The target was a DUF4365 domain-containing protein from Clostridium, possibly just one domain of the full protein.

Target sequence: MDKNLDNMSTAELGNYAKGFLSDILKNLGVNVIDYKHNEANICVKGKADFFKLKVKSIRKPNTGYIKIKKKDIDTQDNSLFIATILFYRDEISKIFLIPVVDLTGDNDLFRDRDYKGKKSTPEWGLNVTEKNMNILNQYELSKMISKLM

Starting binder, a 90-residue minibinder: MEEESESSYEEELEELKKAREMAEDIMEKAEDKEEIRYGVRAFLKMLADLFERAERTNLSHREAEPLFIIFEILYDQIKEFAREYRRKNQ

The two are predicted to dock like this:
């Protein structure tokens, strides 16, 4: 199967990213379930809990900022993760699982954007820059996968 | 002229061979811990399957990516199991 991500629309990339992550999780023994949730792209059954993944992806080096509408997530929900995929052309892509409860953290990776006095929808942001990779690497899939079991 | 992509593929295969050797070493040392043994068996089966497919097909970067990611995560899990086993059985 030959995939050229550079030619994909935003919608096509999102669908590819969902399948890409779902297949990886299944092969790692994560119990990915067929359940439609309004605000989640992937749902997972752990031993005692259910988890929800909202999938976001970008193509490096083209973009470095991810927007998440505040109305789409509840930052008090311990079962919800932002699954972030950075697609690279010449390197193995990187996957991160960020608990949404961490989005209120005080660091350069997380941005709180309310757009005071403007019509834009309030959002959380992930500022994916090279200097923020040290923060982001704490959420890499290998370190976070056990939380979905 | 651009042979780096084929070299990168061969590097992935060599890394998988090294990981298999490490997994076998962990398996030998962790015989008293069934969860570690189960993890190593699953890893070795995955590794054998990856080698077989890689030898039979000309994998593109996109085709190999999920397999390498899965491998790295299983490899890290096996190393963590081995560290825990060593601490408990000094």
């Amino acid at each position: 199967m030959d995939k050229n991500l550079d030619n994909m629309s935003t919608a096509e990339l999102g669908n590819y990213a969902k399948g890409f992550l779902s297949d990886i999780l299944k092969n790692l023994g994560v119990n990915v379930i067929d359940y439609k949730h309004n605000e989640a792209n992937i749902c997972v059954k752990g031993k005692a809990d259910f988890f929800k993944l909202k999938v976001k992806s970008i193509r490096k080096p083209n973009t470095g900022y991810i927007k998440i509408k505040k109305k789409d997530i509840d930052t008090q929900d311990n079962s919800l993760f932002i699954a972030t995929i950075l697609f690279y052309r010449d390197e193995i892509s990187k996957i991160f699982l960020i608990p949404v409860v961490d989005l209120t953290g005080d660091n350069d990776l997380f941005r709180d954007r309310d757009y005071k006095g403007k019509k834009s929808t309030p959002e959380w942001g992930l500022n994916v820059t090279e200097k923020n990779m040290n923060i982001l690497n704490q959420y890499e899939l290998s370190k976070m996968i056990s939380k979905l079991m | 002229m651009e042979e780096e992509s084929e070299s990168s593929y061969e590097e992935e295969l060599e890394e998988l061979k090294k990981a298999r050797e490490m997994a076998e070493d962990i398996m030998e040392k962790a015989e008293d811990k069934e969860e570690i043994r189960y993890g190593v068996r699953a890893f070795l089966k995955m590794l054998a399957d990856l080698f077989e497919r890689a030898e039979r097909t000309n994998l593109s970067h996109r085709e190999a990516e999920p397999l390498f990611i899965i491998f790295e995560i299983l490899y890290d899990q096996i190393k963590e199991f081995a560290r825990e086993y060593r601490r408990k059985n000094q």

The site on the target comprised a helical stretch including F20, I24, N27 and L28, a second helix bearing L141, S142 and I145, the N-terminal loop, and the loop and strand from E91 to I95. The starting binder faced it with helix 3.

All structures and binding outcomes here were predicted by computation, and none was measured in an assay. Each candidate added mutations to the template, meaning the best design so far, and was compared with it.

## Candidate 1

Model output for E12F+R62Y+F68L+I73T indicated greatly impaired binding, with no reliable placement on the target. In the template, R62 hydrogen-bonded to the backbone of target Y88, F68 touched target I92, and I73 lay against target L28, L141 and S142. E12, on helix 1, had no lasting contact. Putting a small, polar threonine against leucines plausibly cost hydrophobic contact, but no mutation could be singled out. The starting design remained the template.

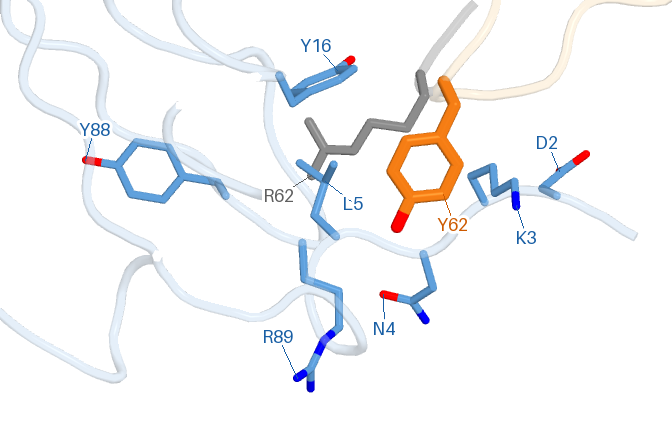
R62Y near target L5, Y16 and Y88, with the old side chain in gray, the new one in orange and target residues in blue. Dashes in these pictures mark polar contacts in a single prediction; a bond that most other predictions lack is treated as absent in the text.

## Candidate 2

With E65A+I69K+I70V in place, predicted binding was far weaker than for the template, and the binder's position was uncertain. E65 had hydrogen-bonded to the side chain and backbone of target S93, which alanine's methyl group cannot do. I69 had sat among target F20, I24, I92 and I95, a greasy setting likely to penalize lysine's charge. Valine also shortened I70, which had reached target I24, N27 and L28.

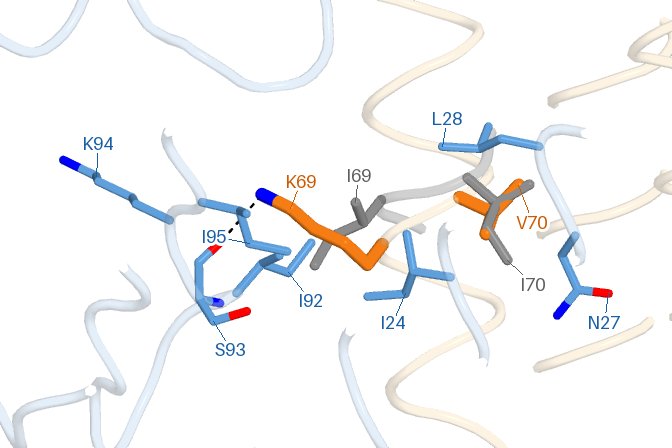
I69K and I70V beside target I24, L28, I92 and I95.

## Candidate 3

Once H61W+R62E+E65H+P66I was introduced, the design became a much weaker predicted binder, without a trustworthy bound arrangement. H61, R62 and E65 had hydrogen-bonded to target E91, Y88 and S93, respectively, while P66 rested on target F20 and I24. Changing this whole end of helix 3 probably disturbed both polar pairing and shape.

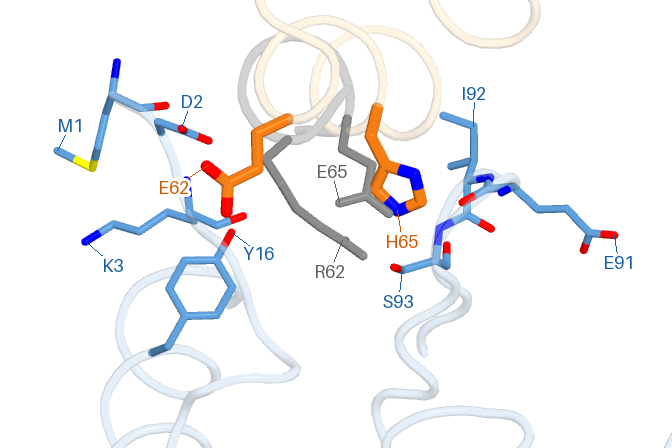
R62E and E65H, overlaid on the template's pose, near target K3, Y16 and S93.

## Candidate 4

When E12D+E65Q+I70V was modeled, the complex was strongly destabilized and no dependable pose emerged. Each change looked conservative, and position 12 lay off the interface. However, glutamine removed the charge from the group bonded to target S93, and valine took a carbon from the side chain facing target I24 and L28. Either could have mattered.

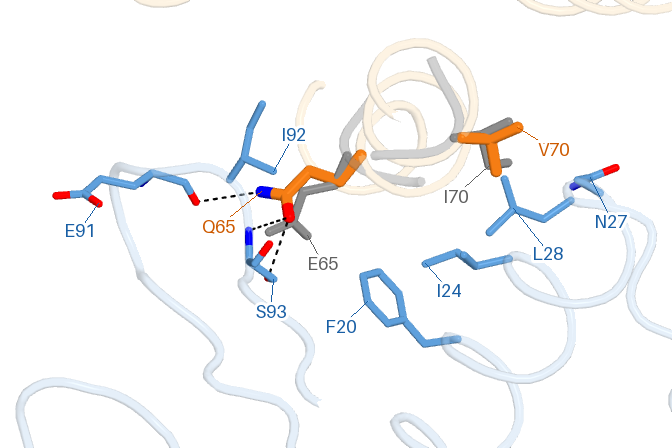
E65Q and I70V with target F20, I24, L28 and S93.

## Candidate 5

The E12K+H61F+R62E+E63R variant was predicted to associate less readily than the template. F61 still touched target I92 but lost histidine's hydrogen bond to the backbone of target E91. E62 touched target M1, giving up arginine's contacts with target L5 and Y88. R63 lost its hold on target M1, and K12 stayed clear of the interface. The missing backbone hydrogen bonds offered a likely explanation, and the template was kept.

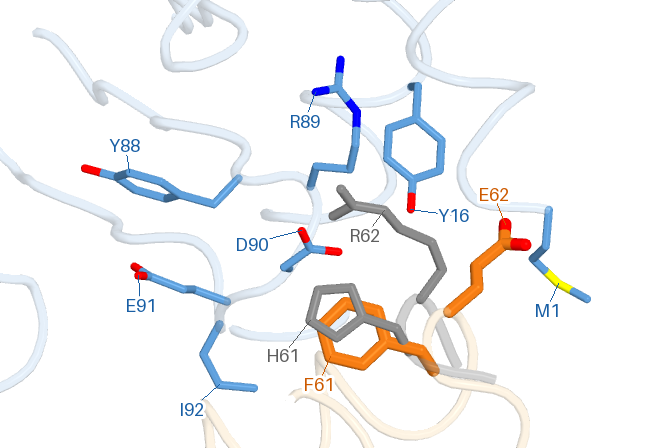
R62E and H61F near target M1, Y88, E91 and I92.

## Candidate 6

Model output for E10Q+H61D+E65D+I69V showed improved binding, and the binder shifted on the target. D61 left target E91 and I92 for M1 and D2, hydrogen-bonding to the D2 backbone. D65 kept the bonds to target S93 and added a salt bridge to target K3. V69 touched target I24, S93 and I95, no longer reaching F20 or I92, while Q10 made no contact.

The unchanged R62 also swapped its backbone partner from target Y88 to N4. Together, the shorter side chains seemed to let helix 3 engage the target's N-terminal loop. This candidate became the template.

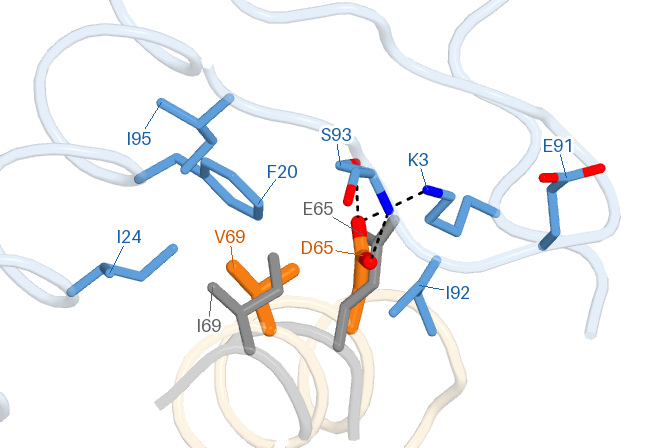
E65D and I69V among target K3, I24, S93 and I95.

## Candidate 7

With E12R+D61N+V69F+E72M in place, computed binding was much weaker than for the template, and the model could not settle on a pose. Phenylalanine may have been too bulky for the space V69 occupied by target I24, S93 and I95. The other changes all removed negative charge: D61 had bonded to target D2, E72 had touched target I92, and E12 had grazed target M1 and I92.

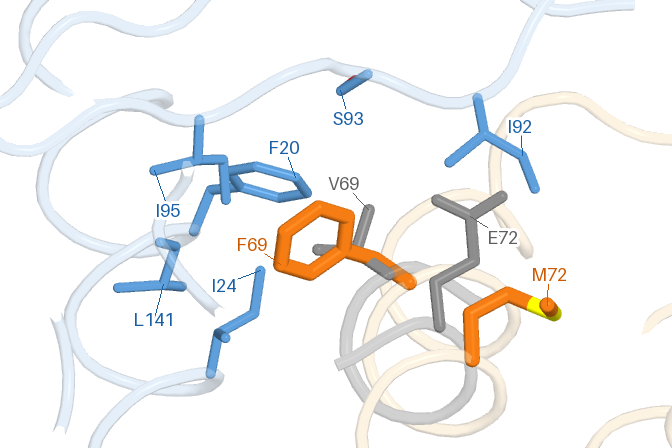
V69F and E72M with target I24, I92, S93 and I95.

## Candidate 8

Once P66V+L74K was introduced, the design became a weaker binder in the prediction. V66 kept proline's contact with target F20 but lost I24, suggesting that the compact ring fitted better. K74 still touched target L28, though it brought a charge to a hydrophobic neighbor. R62 moved from target N4 and L5 to Y16 and a salt bridge with target D23. That new ion pair did not rescue the candidate, and the template stayed.

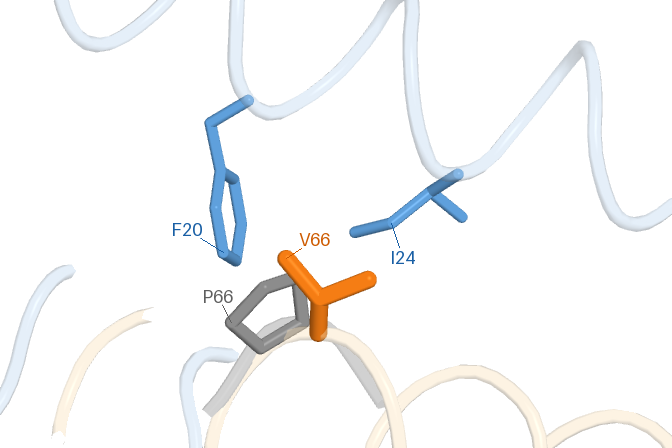
P66V beside target F20 and I24.

## Candidate 9

When D61N+D65E+V69E+Q77T was modeled, the complex was severely destabilized and its geometry was unreliable. V69E aimed a carboxylate at target I24 and I95, where shedding water would be costly. D65E restored a residue that the starting design had tolerated, but its length might not have suited the shifted pose. D61N neutralized the group bonded to target D2, and Q77 had made no consistent contact.

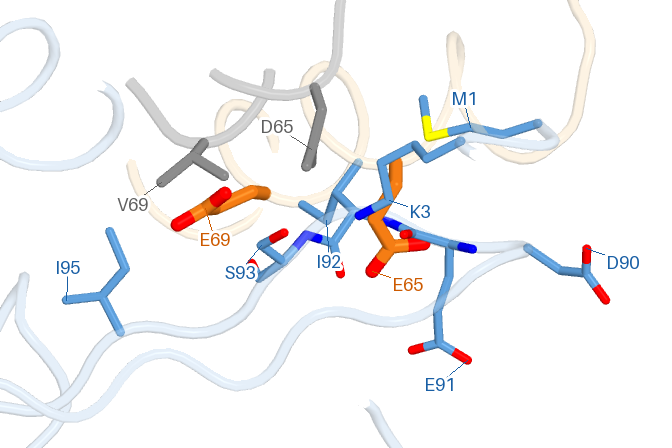
D65E and V69E, superposed on the template's pose, near target K3, I92, S93 and I95.

## Candidate 10

The F68L+E80N variant was predicted to associate more readily than the template. F68 had only brushed target M1 and I92, whereas L68 settled against I92. Position 80 made no contact before or after. Binder V69 regained target I92, and binder R20, on helix 1, reached target L28 and hydrogen-bonded to the backbone of target N27, although D76 lost a hydrogen bond to target S142.

The smaller leucine may have allowed closer seating, but its effect was not separated from that of E80N. F68L had also appeared in candidate 1, a reminder that a group's result says little about each member. Both mutations entered the template.

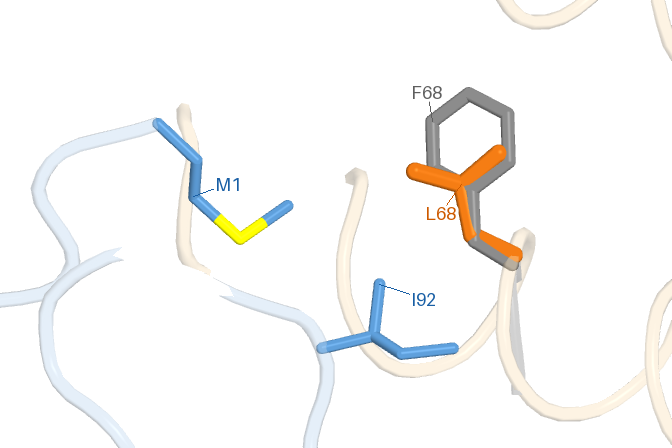
F68L next to target M1 and I92.

## Candidate 11

Model output for L13Y+R62K+D65L+I70T pointed to sharply impaired binding. L65 found hydrophobic partners in target M1, Y16, F20 and F87, but forfeited the salt bridge to target K3 and the bonds to S93. K62 moved from target N4 and L5 to M8 and Y16. T70 hydrogen-bonded to target N27 but lost I24, and Y13 lost a faint contact with target N27.

Binder M46 and R53 joined the interface while R20 left it. The new contacts apparently could not replace the old network, and none of these mutations was kept.

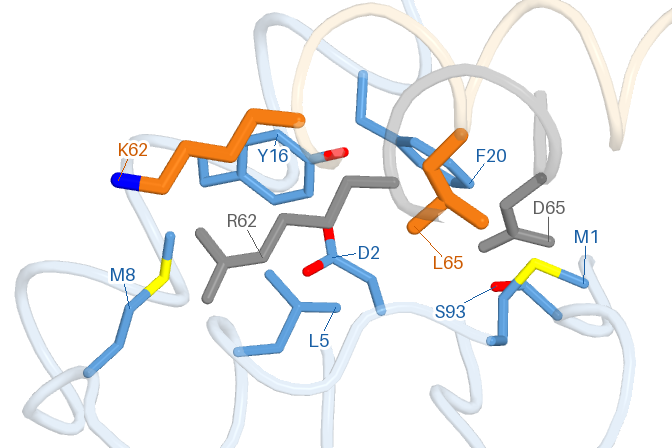
D65L and R62K among target M1, M8, Y16 and F20.

## Candidate 12

With I70V+D76A in place, predicted binding was weaker than for the template. V70 touched the same target residues as isoleucine, I24, N27 and L28, perhaps less fully. Alanine removed a negative charge near target E140, which might have been expected to help, but it only skimmed target S142. Binder R20 also lost target N27 and L28, although R62 gained a bond to the backbone of target K3. The template was retained.

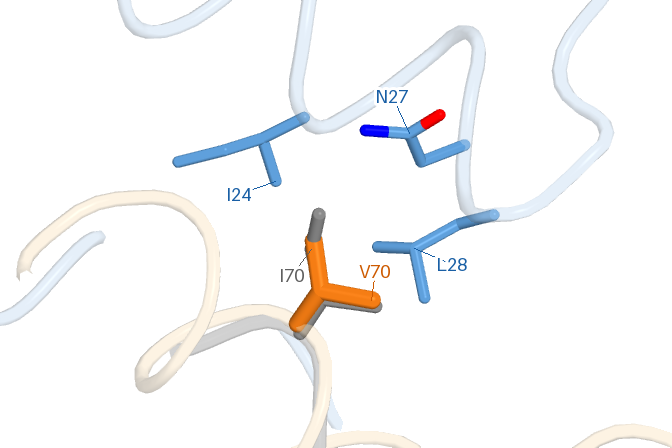
I70V against target I24, N27 and L28.

## Candidate 13

Once D65N+I70W was introduced, the design became a far weaker predicted binder, with no credible docking. Asparagine resembles aspartate in shape but cannot form a salt bridge with target K3. Tryptophan probably crowded the surface that isoleucine had covered at target I24 and L28. Either change, or both, could have been responsible.

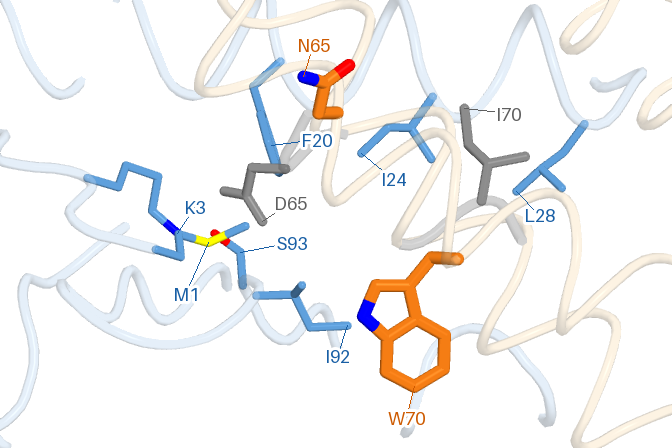
D65N and I70W, laid over the template's pose, with target K3, I24, L28 and S93.

## Candidate 14

When L16D+D61R+R62Q+L68M was modeled, the complex was greatly destabilized. R61 abandoned target M1, D2 and K3 for the backbone of target E91. Q62 kept target L5 but lost the bond to N4, and D65 lost contact with target K3, so the grip on the N-terminal loop largely came undone. Binder R20 disengaged too, while M68 still touched target I92. Binder position 16 made no target contact, though aspartate there may have unsettled helix 1. The template was unchanged.

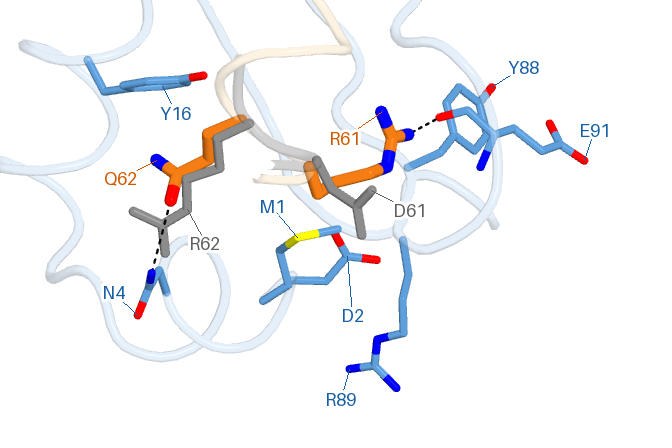
D61R and R62Q near target M1, D2, N4 and E91.

## Candidate 15

The A54V+E63Q+Q77M variant was predicted to associate more readily than the template. Q77 had made only glancing contact with target S142 and I145, whereas M77 lay against both, and neighboring D76 let go of target S142. Methionine's flexible, nonpolar side chain plausibly extended the hydrophobic interface. Positions 54 and 63 did not contact the target before or after, though indirect effects remained possible. All three mutations were carried forward.

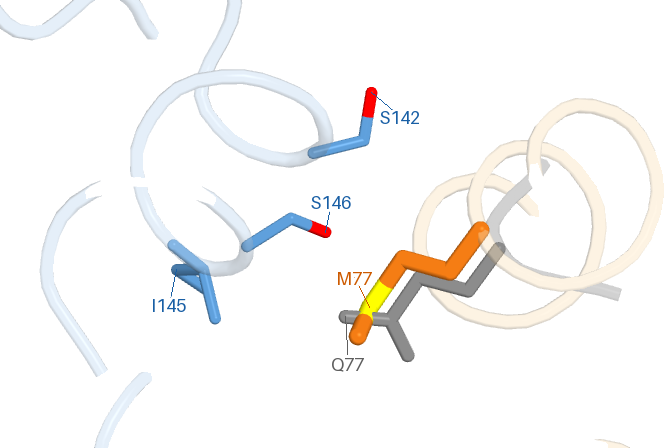
Q77M beside target S142, I145 and S146.

## Candidate 16

Model output for R20K+D61N+R62K+I73W indicated heavily impaired binding and left the pose in doubt. Binder R20 had hydrogen-bonded to the backbone of target N27, and R62 to that of target K3 and N4. Lysine preserves the charge but lacks arginine's broad, planar array of donors. D61N altered another link to the N-terminal loop, and tryptophan may have overfilled the space between target L28, L141 and S142.

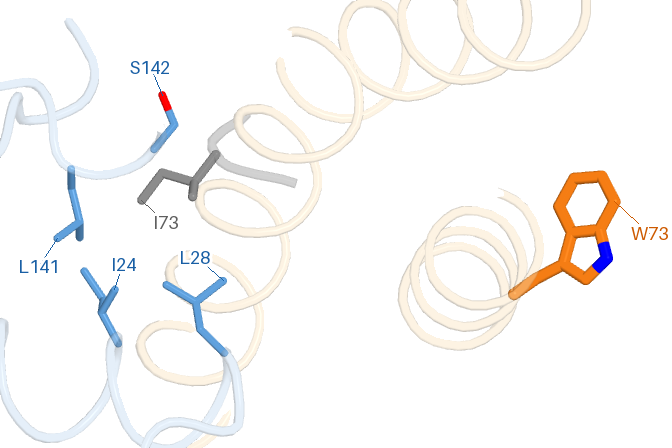
I73W, placed on the template's pose, among target L28, L141 and S142.

## Candidate 17

With L68M+I70Q+D76L in place, computed binding was far weaker than for the template, and no convincing complex formed. I70Q set a polar amide against target I24 and L28, a likely mismatch. L68M changed the side chain facing target I92, and D76L removed the like charge near target E140, but neither could be judged separately.

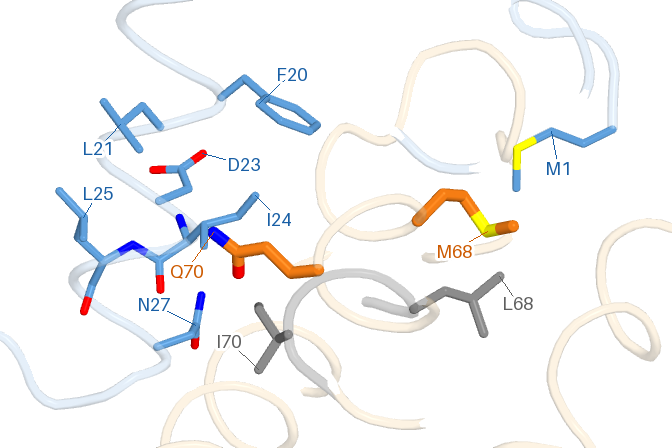
I70Q and L68M, overlaid on the template's pose, near target M1, F20, I24 and N27.

## What the predictions favored

The best design was candidate 15, which carried E10Q+A54V+H61D+E63Q+E65D+F68L+I69V+Q77M+E80N. It was predicted to bind far better than the start, with a confidently modeled interface.

Final binder: MEEESESSYQEELEELKKAREMAEDIMEKAEDKEEIRYGVRAFLKMLADLFERVERTNLSDRQADPLLVIFEILYDMIKNFAREYRRKNQ

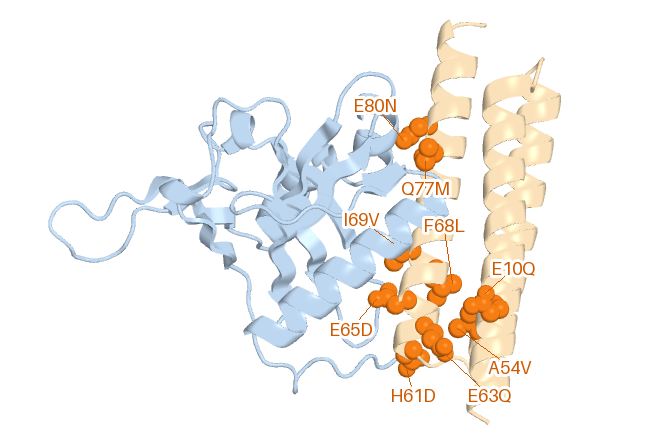
The final complex, with the target in pale blue, the binder in pale orange and side chains that differ from the start as orange spheres.

The predictions favored a helix with a polar anchor followed by a hydrophobic stripe, though mutations always came in groups, so each preference was an inference. In the anchor, D61 and R62 hydrogen-bonded to the backbone of the target's N-terminal loop. D65 supplied a short carboxylate that paired with both target K3 and S93.

Along the stripe, small to medium nonpolar side chains fared best: P66 on target F20 and I24, L68 on target I92, V69 between target I24 and I92, and I70 on target I24 and L28. I73 and L74 continued the cover over target L28, and M77 reached target I145. From helix 1, R20 added a backbone bond to target N27.

The predictions disfavored candidates with an uncharged residue at binder position 65, a replacement for R62, or anything tried in place of I70, even valine. Removing D76's charge near target E140 brought no gain in the combinations tried. Above all, the predictions argued against charged, polar or bulky aromatic side chains at binder positions 69, 70 and 73.